Engineer: The target is a type II toxin-antitoxin system HicB family antitoxin from unclassified Castellaniella.

Target sequence: MSNVLEYKGYLGTVEFSVEDNCLCGKVEFINDLILFEGTSIKEIQQAFRDAIDHYLQSCAARQVPPEHPFKGSFNVRVGRDLHQKAAYEARRRGVALNELIIQALKNEMRASG

Starting nanobody, numbered sequentially along the chain: EVQLVESGGGLVQPGGSLRLSCAASGFTSSRQIDAWFRQAPGKEREGVSGIRPSSGITYYADSVKGRFTISSDNAKNTVYLQMNSLRPEDTAVYYCARLIFEGRYLWFGGGEDYWGKGTLVTVSS

Computed backbone of the complex, before any changes:
């Protein structure tokens, strides 16, 4: 369990600020910087939802697709050695490099679960 | 009126470090958030880091966590971005921005913001 809020597929994290006497939050896993705050758990939960709704409304009005976290693709830098080993292994198995990586991730996620 | 001037950009080798400064003039507020954004050629502007100077709370994009550190010197009305372990993909024009909270949330670029002119950072061999 954590200080993570979820709404419409977006995640937000929350920290407490003694000096500001508030809960301060940030939307995670997107490139835009969207912040929210509240003085109670109910207030910051509502502020998070309002921030997301406003973000989505603004994107629609501008005819710009909103950024969503976890779109199913991401970039990684694995280094030349690992890249070469993975490419050779994929060729030996007769699969695309992408499929090899997907299977490796699935295995790792099962081991964690 | 708030004016923001970035400095400290330049050419640096991969793995190197740079420190950006954002000197602000004009009023300050306990409800301000200062932030760094960057824009690489052909890409959309993206948030890098933010700070609430009143409390010191910081925010970082996942791509820079552990490598970049934002800080502020409230007496000088100046915000810094220490960039370590730089990579070629960090090459961009870096912008300083300031926003004053007027509600319970804000989105930089979605409303009234103060922005600097930017400083170029190039990470290349």
């Amino acid at each position: 369990m954590s200080n993570v809020l979820e709404y419409k597929g977006y995640l937000g994290t929350v920290e407490f600020s003694v000096e500001d006497n508030c809960l301060c939050g940030k939307v995670e896993f997107i490139n835009d910087l969207i912040l929210f705050e509240g003085t109670s758990i109910k207030e910051i939960q509502q502020a998070f939802r309002d921030a997301i709704d406003h973000y989505l409304q603004s994107c629609a009005a501008r005819q710009v697709p909103p950024e969503h976290p976890f779109k199913g693709s991401f970039n990684v830098r694995v280094g030349r050695d690992l890249h070469q080993k993975a490419a050779y292994e994929a060729r030996r198995r007769g699969v695309a490099l992408n499929e090899l990586i997907i299977q490796a991730l699935k295995n790792e996620m099962r081991a964690s679960g | 009126e708030v004016q923001l001037v970035e400095s400290g950009g330049g050419l640096v080798q991969p793995g190197g470090s740079l420190r950006l400064s954002c000197a602000a003039s004009g009023f300050t507020s306990s409800r301000q958030i200062d932030a760094w954004f960057r824009q690489a050629p052909g890409k959309e502007r993206e948030g890098v880091s933010g700070i609430r100077p009143s409390s010191g709370i910081t925010y970082y994009a996942d791509s820079v966590k552990g490598r970049f550190t934002i800080s502020s010197d409230n007496a000088k009305n100046t915000v810094y971005l220490q960039m370590n372990s730089l990579r070629p993909e960090d090459t961009a024009v870096y912008y300083c921005a300031r926003l004053i909270f007027e509600g319970r949330y804000l989105w930089f670029g979605g409303g009234e913001d103060y922005w600097g002119k930017g400083t170029l950072v190039t990470v290349s061999s």

Analyst: Every structure and binding outcome here is a prediction, with no measured affinity behind it.

Engineer: What does F101->N + R104->T + Y105->A do in the binder's CDR3?

Analyst: Predicted binding is essentially unchanged, so the starting design remains the running best. N101 gives up the target's L35 and E37, T104 loses the salt bridge to its E43, and A105 keeps its D50 and A51 but loses F36 and H54. The backbone hydrogen bond from position 104 to target E37 survives, which may help explain the tolerance.

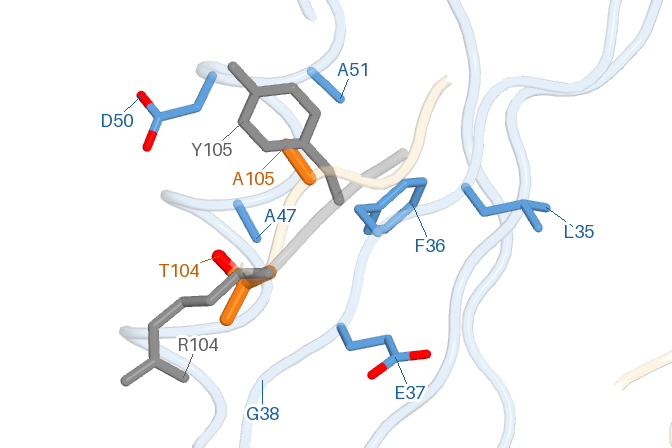
Y105->A and R104->T near target F36, E37, D50 and A51, with old side chains gray, new ones orange and target residues blue. Here and below, any dashes link polar atoms that lie close in one sampled model; the text counts only contacts that most of the models share.

Engineer: How about R52->L + F108->I + G110->S?

Analyst: This mutant underperforms in silico, with no reliable placement on the target. In CDR2, R52 forms salt bridges with target D20 and E37, which leucine cannot do. F108 lies against target L33, while G110 only grazes target H54. Losing the charge is a plausible cause, but the mutations are not separated.

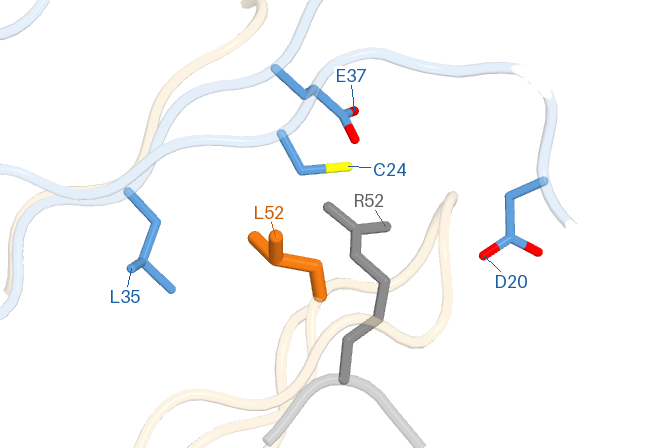
R52->L beside target D20, C24, L35 and E37.

Engineer: And R104->K alone?

Analyst: It makes no clear difference in silico and is not kept. Lysine preserves the salt bridge to target E43 and the backbone bond to E37, adding contact with A47, as suits a conservative swap.

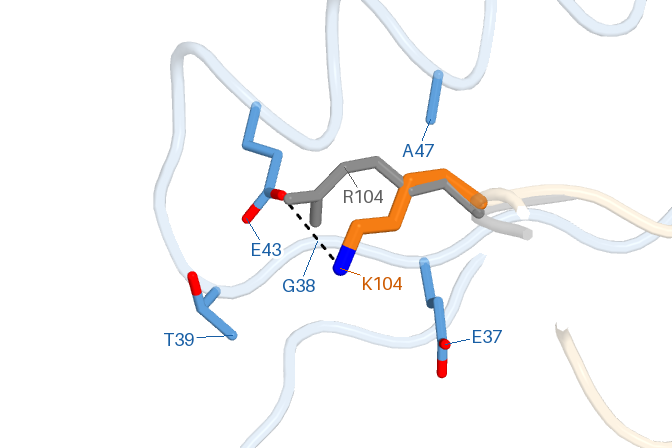
R104->K with target E37, E43 and A47.

Engineer: What comes of I57->R + R104->S + G111->A?

Analyst: Predicted binding is stronger, and this becomes the running best. In CDR2, I57 rests against target S17 and C24, whereas arginine keeps C24 and reaches a salt bridge with E15. S104 drops the bridge to target E43 but retains the backbone bond and touches A47. A111 makes no lasting contact. The new charge pair may help, though it is not tested alone.

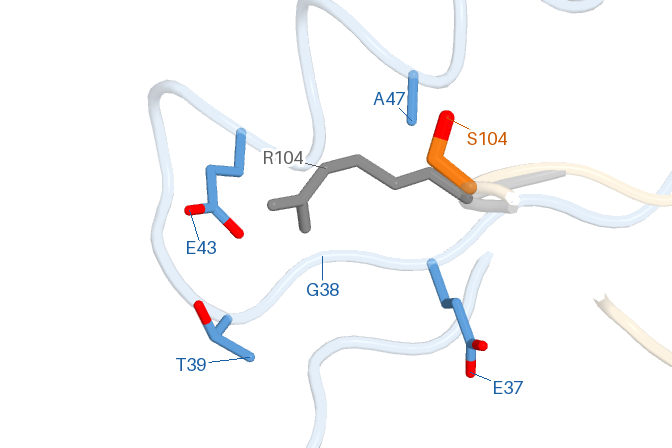
R104->S with target E37, E43 and A47.

Engineer: What about I33->L + Y105->L + L106->I?

Analyst: The combination is predicted to destabilize the complex, and its position is uncertain. In the running best, CDR1's I33 has no steady contact, Y105 nestles among target F36, D50, A51 and H54, and L106 pairs its backbone with target L35. Branching near the backbone might disturb that pairing, but the cause is unresolved.

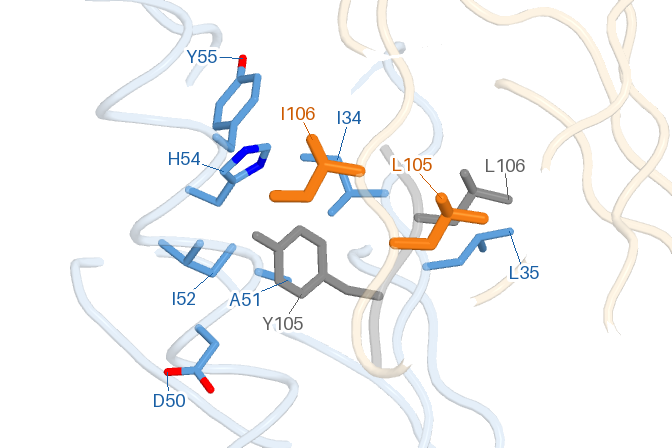
Y105->L and L106->I near target L35, D50, A51 and H54.

Engineer: How does R57->S + G103->F + G109->H fare?

Analyst: Predicted binding is much weaker, and no dependable pose emerges. Serine cannot replace R57's salt bridge to target E15. G103 skims target E37, and G109's backbone bonds to target D32. Bulky replacements for both glycines could crowd the interface or restrict CDR3's shape.

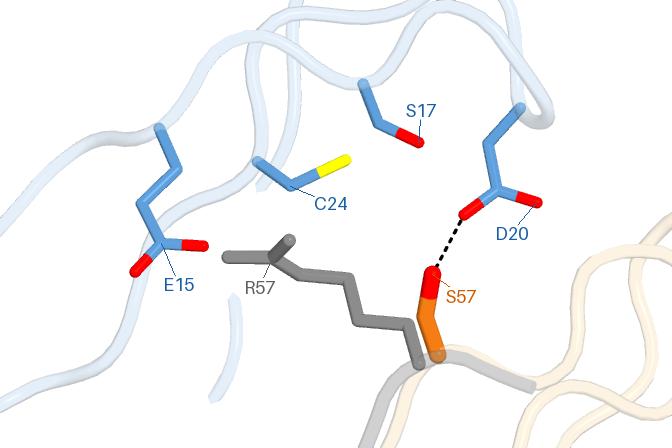
R57->S near target E15, S17, D20 and C24.

Engineer: And G110->D?

Analyst: It outperforms the running best by a wide margin in silico and takes its place. Glycine only brushes target R62, while aspartate forms a salt bridge with it and sits against H54 with a hydrogen bond. A short acidic side chain appears well matched to this helix face. Elsewhere, binder framework residues E46, D62 and S63 gain hydrogen bonds to target N31, although the binder loses bonds to target K26 and D32.

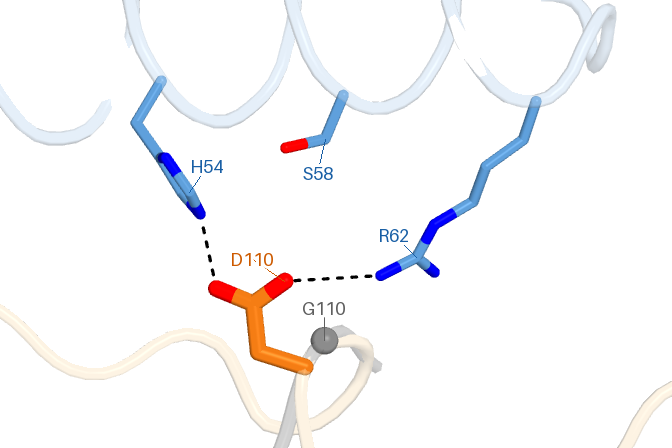
G110->D with target H54, S58 and R62.

Engineer: Does S29->F in CDR1 matter?

Analyst: Predicted binding stays about level, so the running best stands. Neither side chain holds a contact with the target. Binder D110 loses its salt bridge to target R62, suggesting that this bridge is not the whole of its benefit.

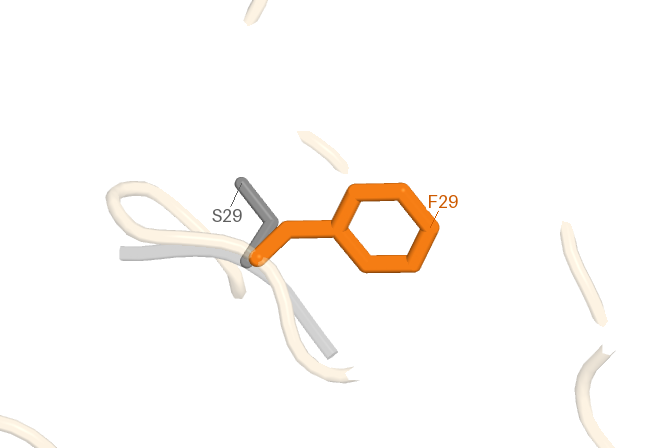
S29->F, with no target residue close enough to be drawn.

Engineer: What happens with F101->R + S104->L + L106->F?

Analyst: This is predicted to destabilize the complex greatly. R101 loses phenylalanine's contacts with target L35 and E37, L104 moves from target A47 toward E37 and E43, and the backbone bonds at 104 and 106 persist. The framework's hydrogen bonds to target N31 disappear. Since an earlier mutant tolerates losing F101's contacts, that loss alone seems an insufficient explanation.

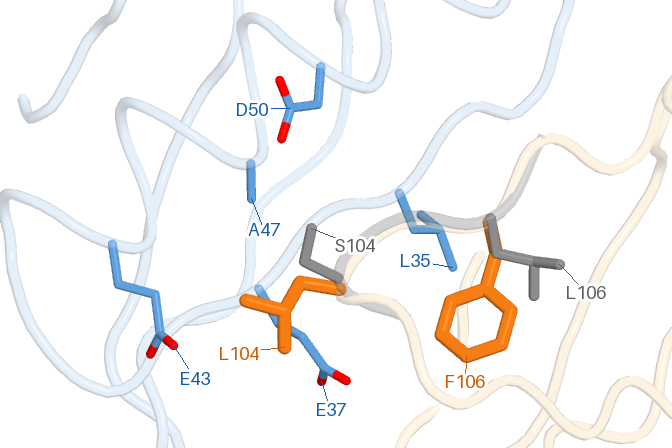
S104->L and L106->F near target L35, E37, E43 and A47.

Engineer: And F101->L + G103->R + F108->S?

Analyst: The mutant underperforms badly in silico. L101 keeps target E37 but loses L35, and R103 merely grazes target H54. S108 still bonds to and touches target L33, but also loses L35. Reduced hydrophobic cover over that leucine may contribute, as may losing binder S54's hydrogen bond to target D20.

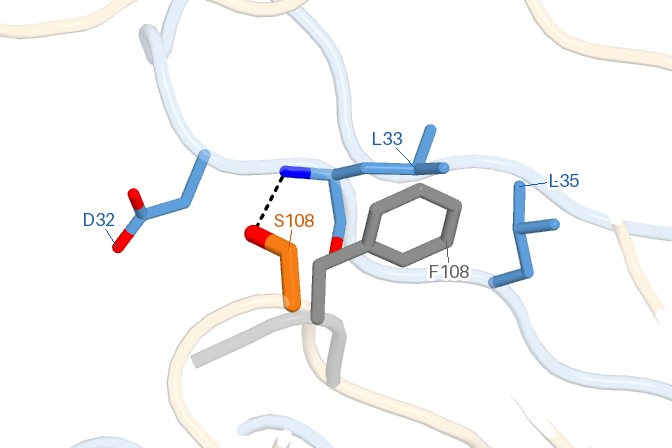
F108->S beside target D32, L33 and L35.

Engineer: What does E112->D do?

Analyst: Predicted binding is weaker. Neither version of this CDR3 residue has a steady target contact, so the contacts do not explain the result.

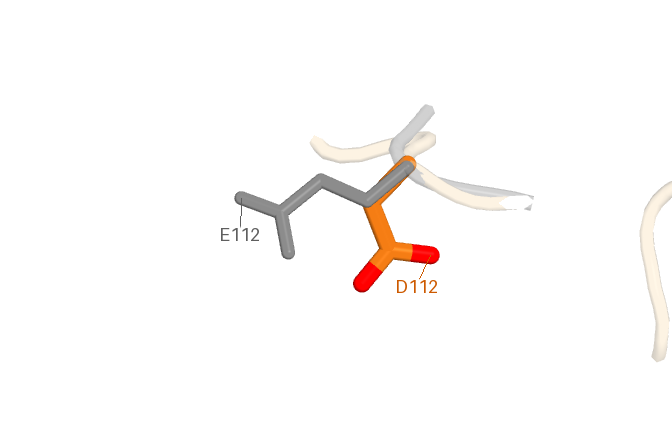
E112->D, with no target residue within drawing range.

Engineer: How about R31->Y + Y105->D + D110->S?

Analyst: It is predicted to destabilize the complex severely, leaving no trustworthy pose. Tyrosine cannot form the salt bridge that CDR1's R31 makes with target E37, and S110 removes the charge facing target H54 and R62. D105 would put an acid where tyrosine lies against target F36 and D50, possibly repelling the latter. Any of these could contribute.

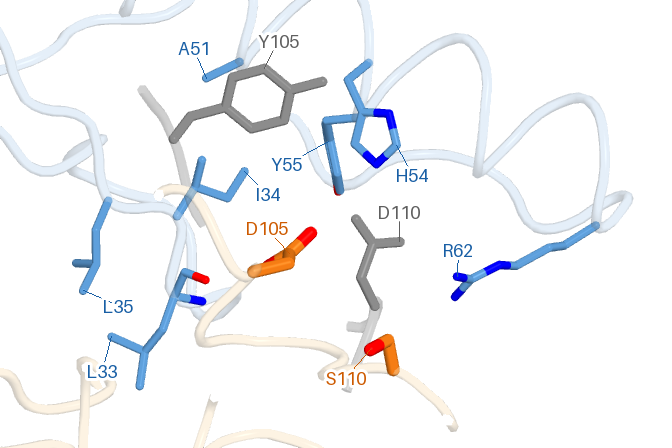
Y105->D and D110->S, laid onto the earlier design's pose, near target A51, H54, Y55 and R62.

Engineer: What of I33->V + W107->Y + D113->G?

Analyst: This mutant outperforms in silico and becomes the running best. Like tryptophan, Y107 lies against target I34, Y55 and S58, but it adds H54 and trades a hydrogen bond to D32 for one to R62. A ring with a polar tip seems to suit this mixed surface. V33 loosens contact with target L35, and position 113 stays out of contact. Binder D110 exchanges its bridge to target R62 for a hydrogen bond to S58. The gain belongs to the set.

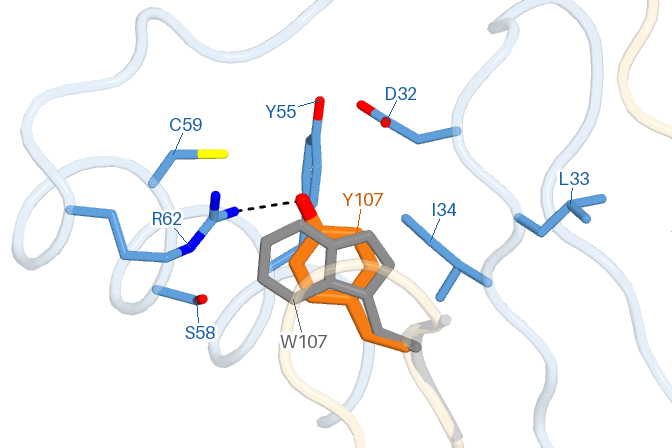
W107->Y among target D32, I34, Y55, S58 and R62.

Engineer: And R52->N + S54->Y + Y107->K?

Analyst: Predicted binding is far weaker, with no settled placement. N52 cannot keep arginine's salt bridges to target D20 and E37, Y54 replaces a small hydrogen-bond partner of D20, and K107 removes the ring lying against target I34 and Y55. Disturbing CDR2 and CDR3 together may be too much.

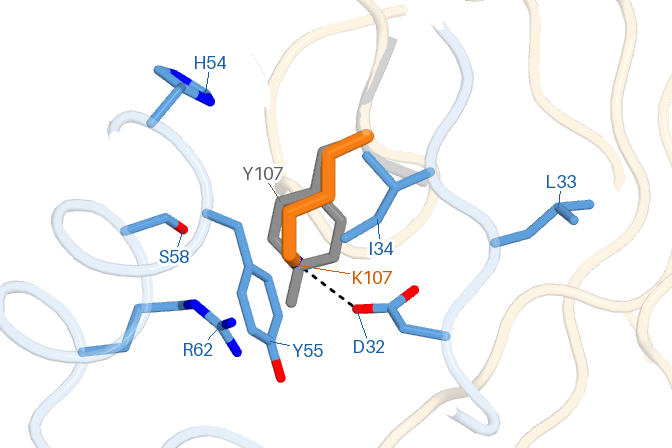
Y107->K near target I34, H54, Y55 and R62.

Engineer: What about Y105->K by itself?

Analyst: It underperforms heavily in silico. Lysine still touches target D50, A51 and H54, but loses F36 and the hydrogen bond to H54, and forms no salt bridge with D50. Alanine is tolerated here in an earlier combination, so the cost may come from partly burying a charge more than from losing the ring.

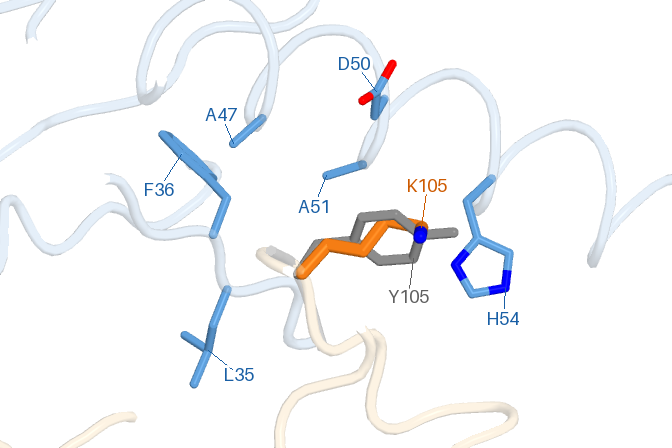
Y105->K beside target F36, D50, A51 and H54.

Engineer: How does S104->V + L106->K + Y107->K turn out?

Analyst: It is predicted to destabilize the complex sharply. V104 and K106 lose the backbone bonds to target E37 and L35, and K107 keeps none of tyrosine's contacts. Binder D62 and S63 also release target N31. Adjacent lysines probably fit poorly against the target's hydrophobic I34 and L35, though valine may share the blame.

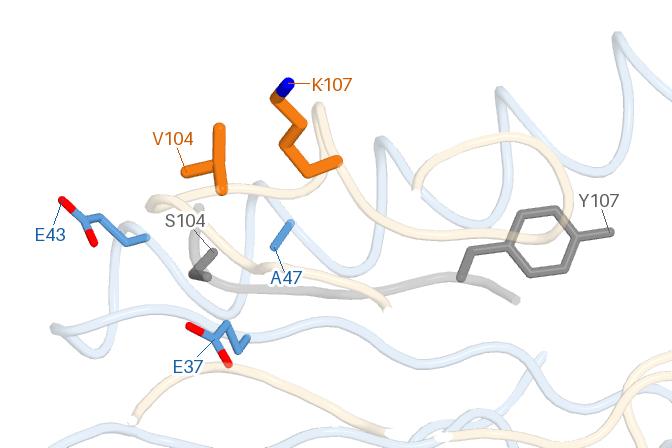
Y107->K and S104->V, with the old binder laid onto the new pose, showing target E37, E43 and A47.

Engineer: And F108->W?

Analyst: Predicted binding is comparable, and the running best is unchanged. Tryptophan keeps the backbone bond and contact with target L33 and gains a hydrogen bond to D32, but loses L35. These changes may offset each other.

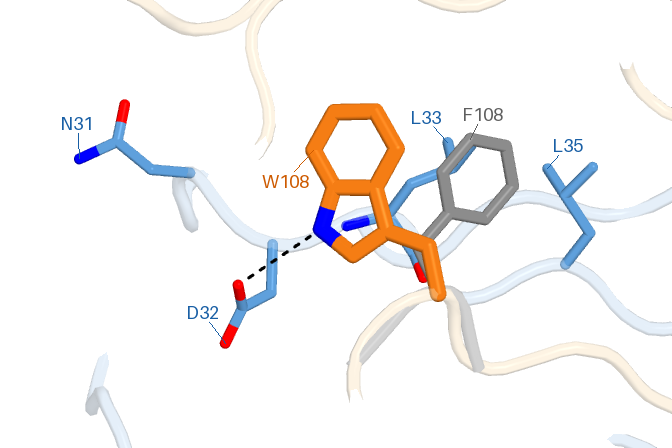
F108->W with target N31, D32, L33 and L35.

Engineer: What does R52->Y + F101->G + S104->P give?

Analyst: Much weaker predicted binding, and a shifted pose. Y52 loses the salt bridges to target D20 and E37, G101 leaves L35 and E37, and P104 retains its backbone bond and contact with target A47. Binder R31 and S54 also lose their bonds to target E37 and D20, suggesting that the grip on this acidic patch has come apart.

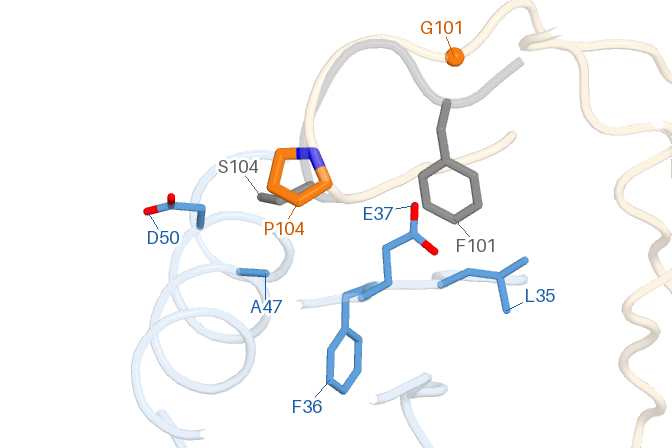
S104->P and F101->G near target L35, E37 and A47.

Engineer: And R31->E + R52->K + D110->E?

Analyst: The mutant underperforms in silico. E31 reverses the charge and loses the salt bridge to target E37, while K52 keeps the bridges to D20 and E37. The longer E110 holds target S58 but loses H54, and binder Y105 loses its hydrogen bond to that histidine too. Both charge and reach could matter.

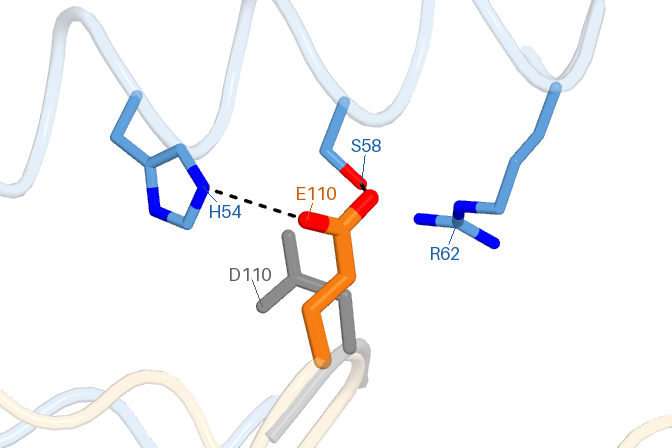
D110->E with target H54, S58 and R62.

Engineer: Which design is best overall?

Analyst: The one carrying I33->V + I57->R + R104->S + W107->Y + G110->D + G111->A + D113->G. It far outperforms the start in silico, with a confidently modelled interface.

Its sequence is: EVQLVESGGGLVQPGGSLRLSCAASGFTSSRQVDAWFRQAPGKEREGVSGIRPSSGRTYYADSVKGRFTISSDNAKNTVYLQMNSLRPEDTAVYYCARLIFEGSYLYFGDAEGYWGKGTLVTVSS

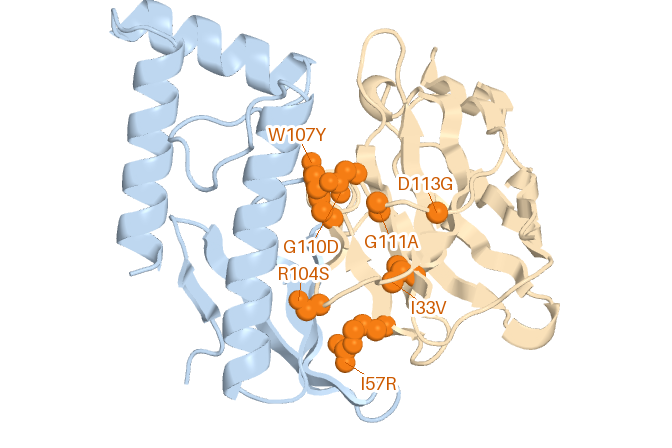
The whole final complex, with the target pale blue, the binder pale orange and side chains that differ from the start as orange spheres.

Engineer: What does this target want from a binder?

Analyst: The predictions favor a CDR3 whose backbone pairs at 104, 106 and 108 with target E37, L35 and L33. Position 104 accepts several side chains and needs no positive charge. The best design covers target L35 with F101, L106 and F108, and either phenylalanine or tryptophan serves at 108.

Against the target's helix, they favor tyrosines at binder 105 and 107 and a short acid at 110, near target H54 and S58. That aspartate is the clearest single gain. The target's acidic E15, D20 and E37 appear to want binder arginines at 31, 52 and 57, supported by serines at 54 and 55, though this evidence comes from combined mutations.

They argue most directly against lysine at 105 and, for reasons the contacts leave open, aspartate at 112. Combinations that put lysine at 106 or 107, remove the positive charge at 31 or 52, or enlarge the glycines at 103 and 109 are also disfavored in silico.